# Side-chain changes in a minibinder against malonate decarboxylase acyl carrier protein

Our target was the malonate decarboxylase acyl carrier protein of Acinetobacter calcoaceticus.

Target sequence: MEKLKFEIQSVPLTLEKAPVICGVVGSGNLEVLVSQHDQADVCQVEVTTSAVGFQHVWQSVLNEFAQRHAVAGLKLQLNDMGATPAVVNLRLSQAISMFKGE

Starting binder: NRARERRAYADEIRLGVPPSAIFEEVLNLALNDSNNPRLVARQLEDVLEDFAYFTEDPRARRRLRRFAREMGRARSRREVIRVGRRVLRWLRRR

Folding the sequences together gives this model.
């Protein structure tokens, strides 16, 4: 298992919402916990992953996601069991939608 | 940065996971996880934009962006499935 931490620039999300959990931990899948963080100008991301050596891929996927979604002020905690970048993007999109009540 | 990003996608292909299988998994997850077709369409549009971003071939990238726009316009579950199946057929023929 590898543990990674990122701080990602994004547009602030100015909502007060309860934390949500999206997805499942399982082979080729991802679980995302979304909560608010006290640093409103960044999105904090923690990744626990079974796939070692993909830090640059995580950085790229997270940066691309944060350019399309307002997530500054959130903390994202990801538990990954080998999800592809496409599954990561889907789970993040679903998690943010759940957090926002959509 | 982009060269490294695109190399990571190439490594996935070298592991024998075709892009069609990757998209099929995502399509099924999105449809199974929600009965709101507008949310599913927006989520799959997002995924297709990501596929396009990581695709080196300019013709393929333009086609994927077109698919993303088509998906974003879907208003029903049937329309989401129709666009998704067209994406899968296209990916399988490449």
């Amino acid at each position: 298992m590898e543990k990674l931490k990122f701080e990602i620039q994004s547009v602030p999300l100015t909502l007060e919402k309860a934390p949500v959990i999206c997805g499942v931990v399982g082979s080729g899948n991802l679980e995302v916990l979304v909560s608010q963080h006290d640093q409103a100008d960044v999105c904090q991301v923690e990744v626990t992953t079974s796939a070692v050596g993909f830090q640059h891929v995580w950085q790229s996927v997270l940066n691309e996601f944060a350019q399309r979604h307002a997530v500054a002020g959130l903390k994202l905690q990801l538990n990954d069991m080998g999800a592809t970048p496409a599954v990561v993007n889907l789970r993040l999109s679903q998690a943010i939608s759940m957090f926002k009540g959509e | 940065n982009r060269a490294r990003e695109r190399r990571a996608y190439a490594d996935e292909i070298r592991l024998g996971v075709p892009p069609s299988a990757i998209f099929e998994e995502v399509l099924n997850l999105a449809l199974n996880d929600s009965n709101n077709p507008r949310l599913v369409a927006r989520q799959l549009e997002d995924v297709l934009e990501d596929f396009a971003y990581f695709t080196e071939d300019p013709r393929a990238r333009r086609r994927l962006r077109r698919f993303a726009r088509e998906m974003g316009r879907a208003r029903s579950r049937r329309e989401v499935i129709r666009v998704g199946r067209r994406v899968l057929r296209w990916l399988r023929r490449r």

Every structure and outcome here came from comparing computed predictions, and none was measured.

1. The first mutant carried D50L, in the binder's third helix, where Asp50 lay against target Asn89. Its effect on the target interaction: a large predicted improvement. The pose shifted, and leucine reached target Pro85 as well as Asn89. A nonpolar side chain probably suited the proline ring better than a charge, which is costly to take out of water. This mutant became the parent.

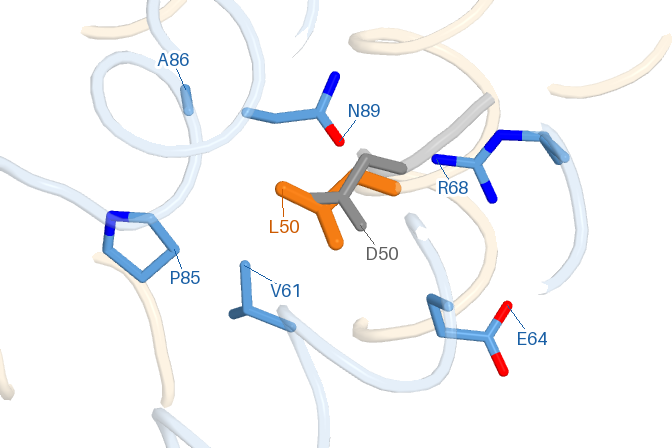
D50L near target Pro85 and Asn89, with the old side chain in gray, the new one in orange and target residues in blue. Each close-up shows one of several predicted models, with close polar atoms joined by dashes; a bond that most other predictions lack is treated as absent in the text.

2. Next came L29Q, in helix 2, where leucine touched target Val87 and Leu90. With this change, the binder was predicted to grip about as well as the parent, which stayed in place. Glutamine traded those contacts for a hydrogen bond to target Arg91, perhaps an even exchange.

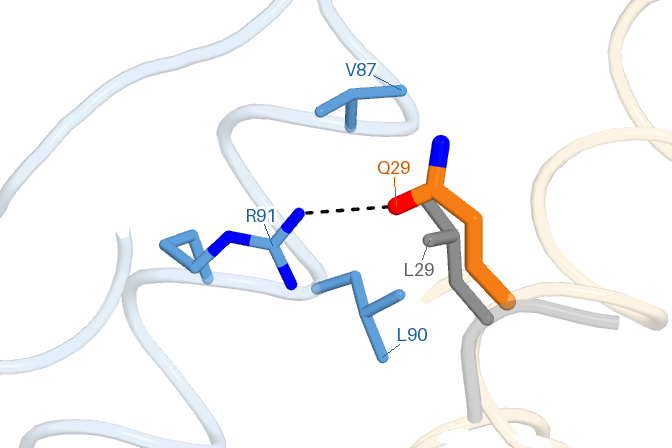
L29Q beside target Val87, Leu90 and Arg91.

3. Y9M replaced a helix 1 tyrosine that rested on target Phe54, Val57, Ala83 and Pro85. Were the binder to take it on, the model suggested, the result would probably be a loss of binding. Methionine found no lasting partner and the pose moved, so a flexible chain may have been a poor substitute for the broad ring. Tyrosine stayed.

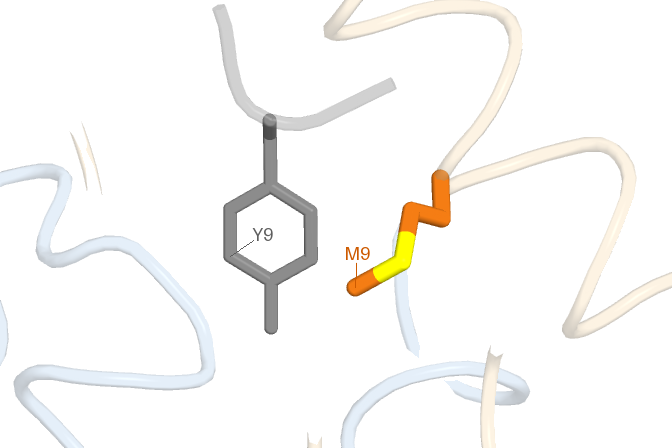
Y9M, with the parent laid onto the new pose and no target residue near enough to draw.

4. E12L changed a helix 1 glutamate that met target Thr84. What it did, basically, was reduce predicted binding. Leucine settled on target Phe54 and Pro85, but the pose shifted, and binder Leu39 and Tyr53 parted from target Glu102 and Ser60, respectively. Those losses may have outweighed the new nonpolar contact, and the change was dropped.

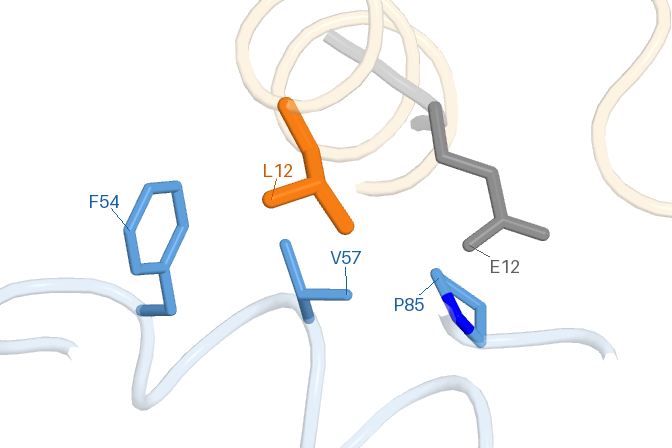
E12L near target Phe54, Val57 and Pro85, with the parent overlaid on the new pose.

5. A30Y put tyrosine in helix 2, where alanine sat against target Leu90. The verdict: a large predicted impairment. The model could no longer place the binder with confidence, so the new contacts were uncertain. Most likely the ring did not fit in a space suited to a methyl group.

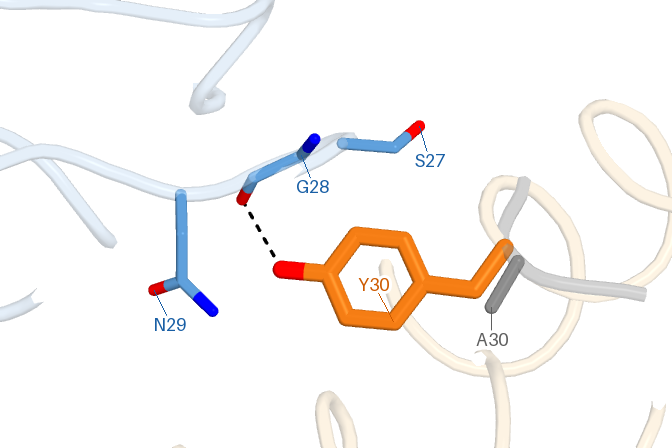
A30Y near target Ser27, Gly28 and Asn29, with the parent overlaid on the new pose.

6. E49Y replaced a helix 3 glutamate lying along target Arg68. With it, the binder was expected to hold the target better. Tyrosine met the same arginine, and its flat ring plausibly offered a better surface for the guanidinium group. Elsewhere, binder Glu5 gained a hydrogen bond to target Ser60. This mutant became the parent.

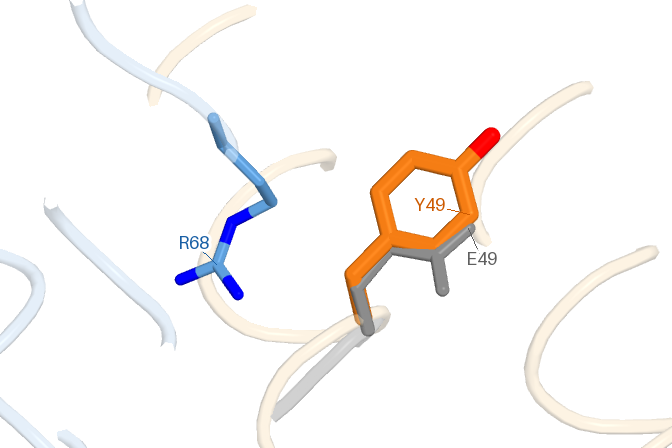
E49Y beside target Arg68.

7. D46E lengthened a helix 3 aspartate that formed a salt bridge with target Arg68 and hydrogen bonds with His69, Asn89 and Ser93. Were the binder to adopt it, the predicted result would be a large loss of binding. Glutamate kept all those bonds but no longer nestled against His69, while binder Val47 and Leu50 lost target Leu90 and Pro85, respectively. The extra methylene apparently disturbed the neighboring fit.

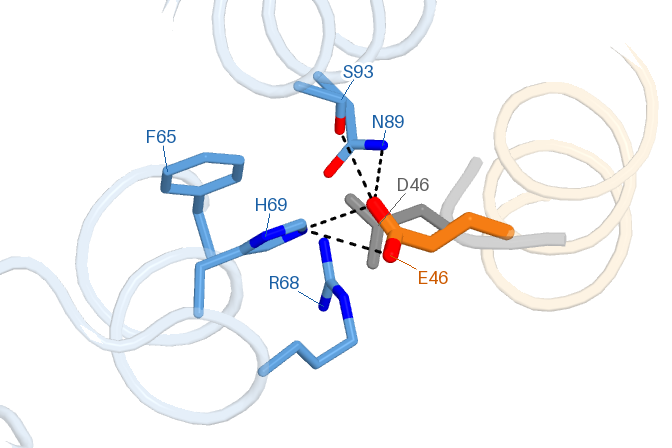
D46E among target Arg68, His69, Asn89 and Ser93.

8. In Y9W/D46W/F51I, the outgoing Tyr9 grazed target Pro85, Asp46 held its polar network, and Phe51 covered target Ala86. What the combination did was weaken modelled binding. Trp9 contacted target Val57 and Pro85, Trp46 lay against its neighbors without the salt bridge or hydrogen bonds, and Ile51 lost steady contact. The missing polar bonds were a plausible cause, though no single change was isolated.

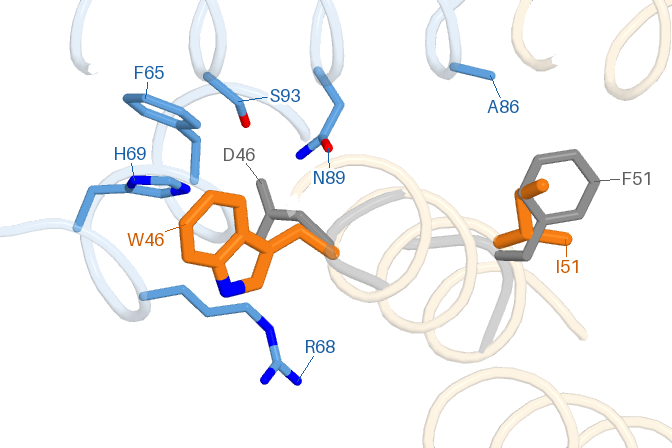
D46W/F51I near target Arg68, His69, Ala86 and Ser93.

9. R2Y altered the start of helix 1, where arginine only brushed target Glu64. With it, the binder's computed grip was about the same. Tyrosine made no stable contact, suggesting that this position lay too far out to matter much. The parent was retained.

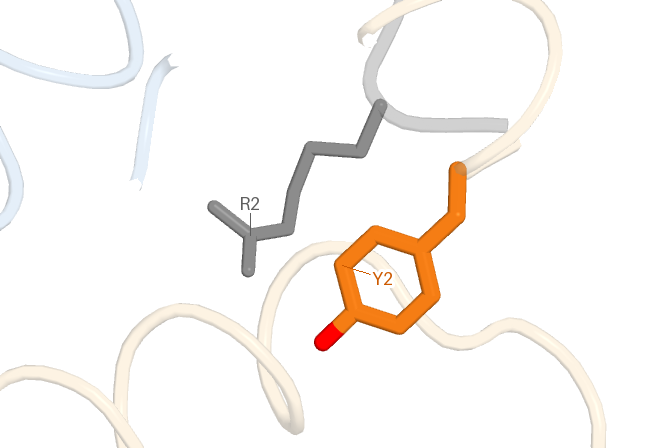
R2Y, with the parent overlaid on the new pose and no target residue close enough to show.

10. V47S replaced a helix 3 valine touching target Ala86 and Leu90. Taking it on brought a steep fall in predicted binding. Serine only skimmed target Asn89 and Leu90, and binder Leu50 lost target Pro85. A small polar group presumably left this nonpolar patch poorly filled.

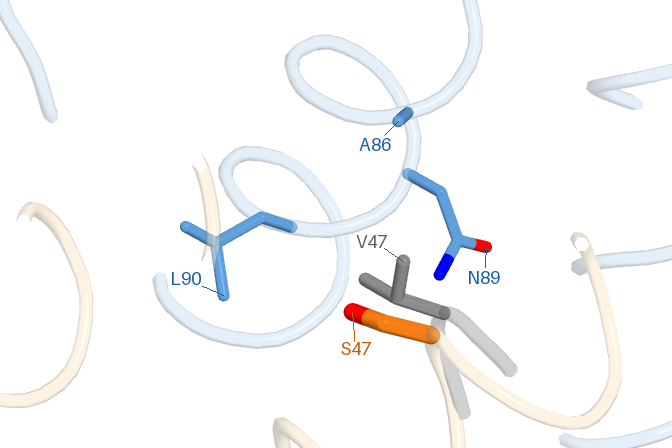
V47S near target Ala86, Asn89 and Leu90.

11. L39K/F51R/F54L lay wholly in helix 3, where Leu39 met target Glu102, Phe51 met target Ala86, and the binder's Phe54 met target Ser60 and Val61. What it probably did was reduce predicted binding. Lys39 hydrogen-bonded to the Glu102 backbone, but Arg51 had no steady partner, and Leu54 scarcely reached target Ser60 and Pro85. Losing both rings may have cost more than the new bond returned.

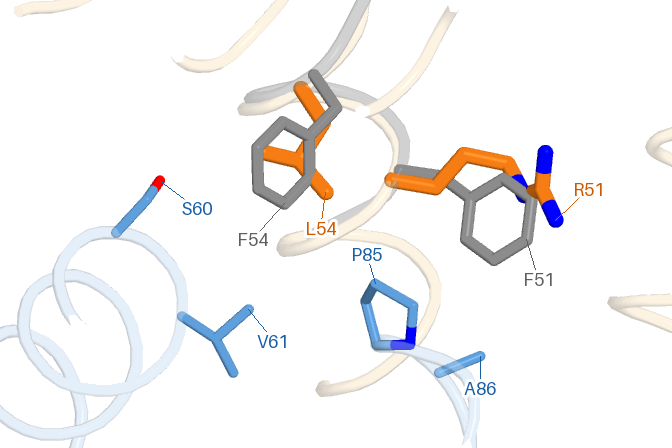
F51R/F54L near target Ser60, Val61, Pro85 and Ala86.

12. I13A/R14N/I22V changed two helix 1 residues without steady target contacts, plus Ile22 in helix 2, which touched target Thr84. What it did, basically, was boost predicted binding. Ala13 tucked against target Phe54, Val57 and Pro85, while Asn14 and Val22 made glancing contacts around Thr84. Alanine may have let helix 1 approach more closely, but the credit could not be divided. All three changes entered the parent.

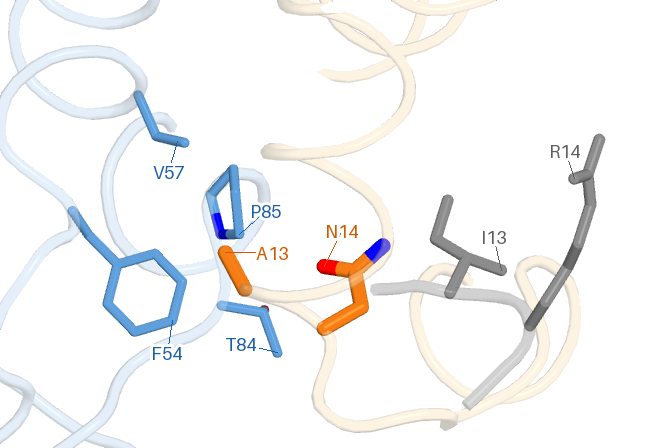
I13A/R14N near target Phe54, Val57, Thr84 and Pro85, with the previous parent overlaid on the new pose.

13. L50Y replaced the leucine now lying against target Val61, Pro85 and Asn89. Its effect on the interaction: a predicted impairment. Tyrosine kept Pro85 and Asn89 but exchanged Val61 for Ala86, and helix 1 contacts rearranged. Since leucine outranked both aspartate and tyrosine, the site seemed to prefer a medium-sized nonpolar group.

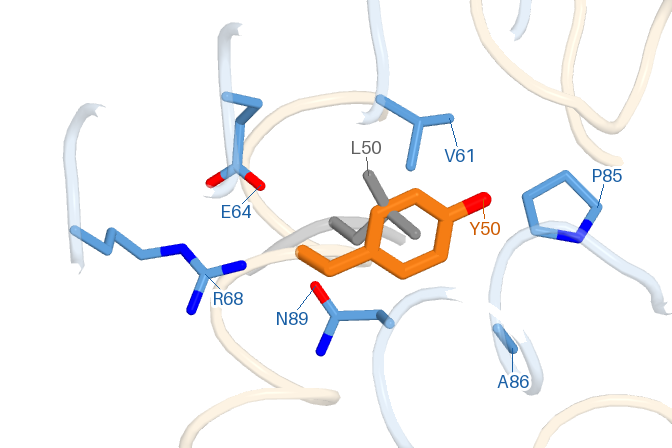
L50Y among target Val61, Pro85, Ala86 and Asn89.

14. In A13W/D33E/Q43T, the outgoing Ala13 touched target Phe54, Val57 and Pro85, Asp33 in helix 2 bonded to target Arg91 and Gln94, and Gln43 in helix 3 met target Leu90. With these changes, the binder was predicted to grip far worse. Trp13 lost steady contact, Glu33 kept both partners and added target Ser27, and Thr43 moved to target Ser93 and Gln94. Tryptophan's bulk was one possible cause, although it was not tested alone.

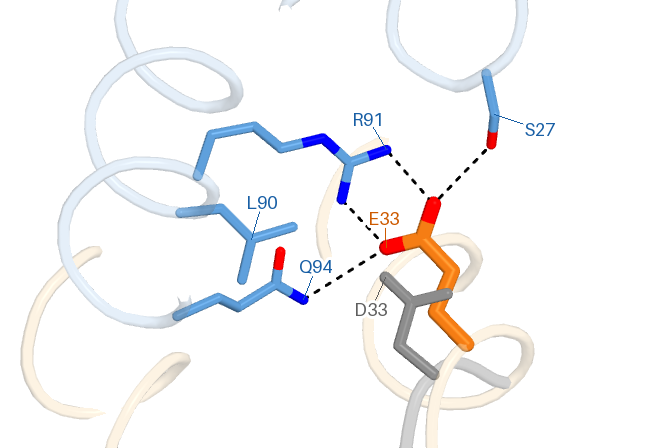
D33E near target Ser27, Leu90, Arg91 and Gln94.

15. L39R/D46E/F54Y replaced the leucine beside target Glu102, the aspartate in the polar network, and the phenylalanine on target Ser60 and Val61. Were the binder to take these on, the expected result would be much weaker binding. Arg39 gained a salt bridge to Glu102, but Glu46 lacked the bond to target Asn89, and Tyr54 only grazed Ser60. Binder Val47 and Leu50 lost the same contacts as with D46E alone, making that change the likely main cause.

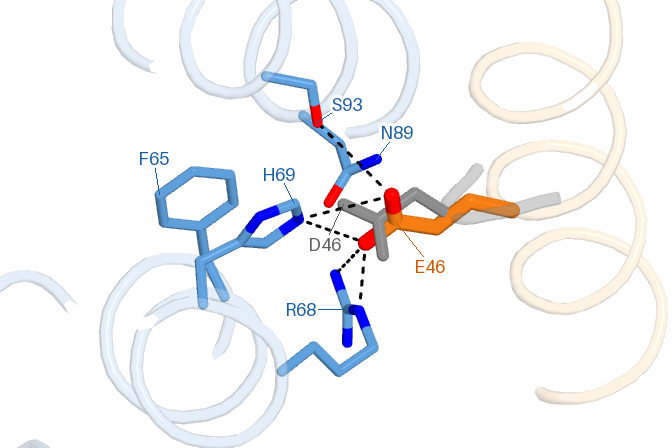
D46E in the triple mutant, near target Arg68, His69, Asn89 and Ser93.

16. A13F changed only the alanine facing target Phe54, Val57 and Pro85. What it did was lower computed binding. The ring lay on target Pro85 and Ala86 instead, while binder Val26 and Leu29 lost target Val87 and Leu90, respectively. Its bulk may have nudged helix 2 out of place.

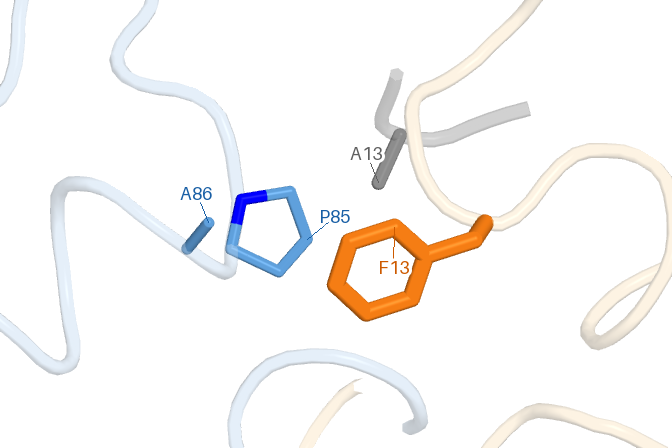
A13F near target Pro85 and Ala86, with the parent overlaid on the new pose.

The best design was therefore mutant 12, carrying I13A/R14N/I22V/E49Y/D50L, and it was predicted to bind far better than the start.

Final binder: NRARERRAYADEANLGVPPSAVFEEVLNLALNDSNNPRLVARQLEDVLYLFAYFTEDPRARRRLRRFAREMGRARSRREVIRVGRRVLRWLRRR

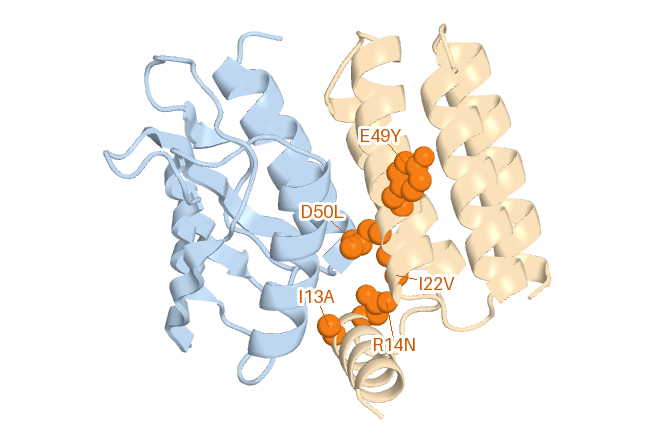
The final complex, with the target in pale blue, the binder in pale orange and side chains that differ from the start as orange spheres.

So what did this target want from a binder? Along helix 3, the predictions favored a short acid, Asp46, bonding to target Arg68, His69, Asn89 and Ser93. Beside it they favored nonpolar Val47 on target Leu90, aromatic Tyr49 on target Arg68, and medium-sized Leu50 by target Val61 and Pro85. On the other helices, they preferred small residues at the close approaches, Ala13 and Ala30. Less firmly, they supported keeping the binder's rings at Tyr9, Phe51 and Phe54, while positions 2 and 29 tolerated the changes tried. They argued against bulk at 13 or 30, serine at 47, an acid or a large ring at 50, and a longer side chain at 46, even one with the same charge.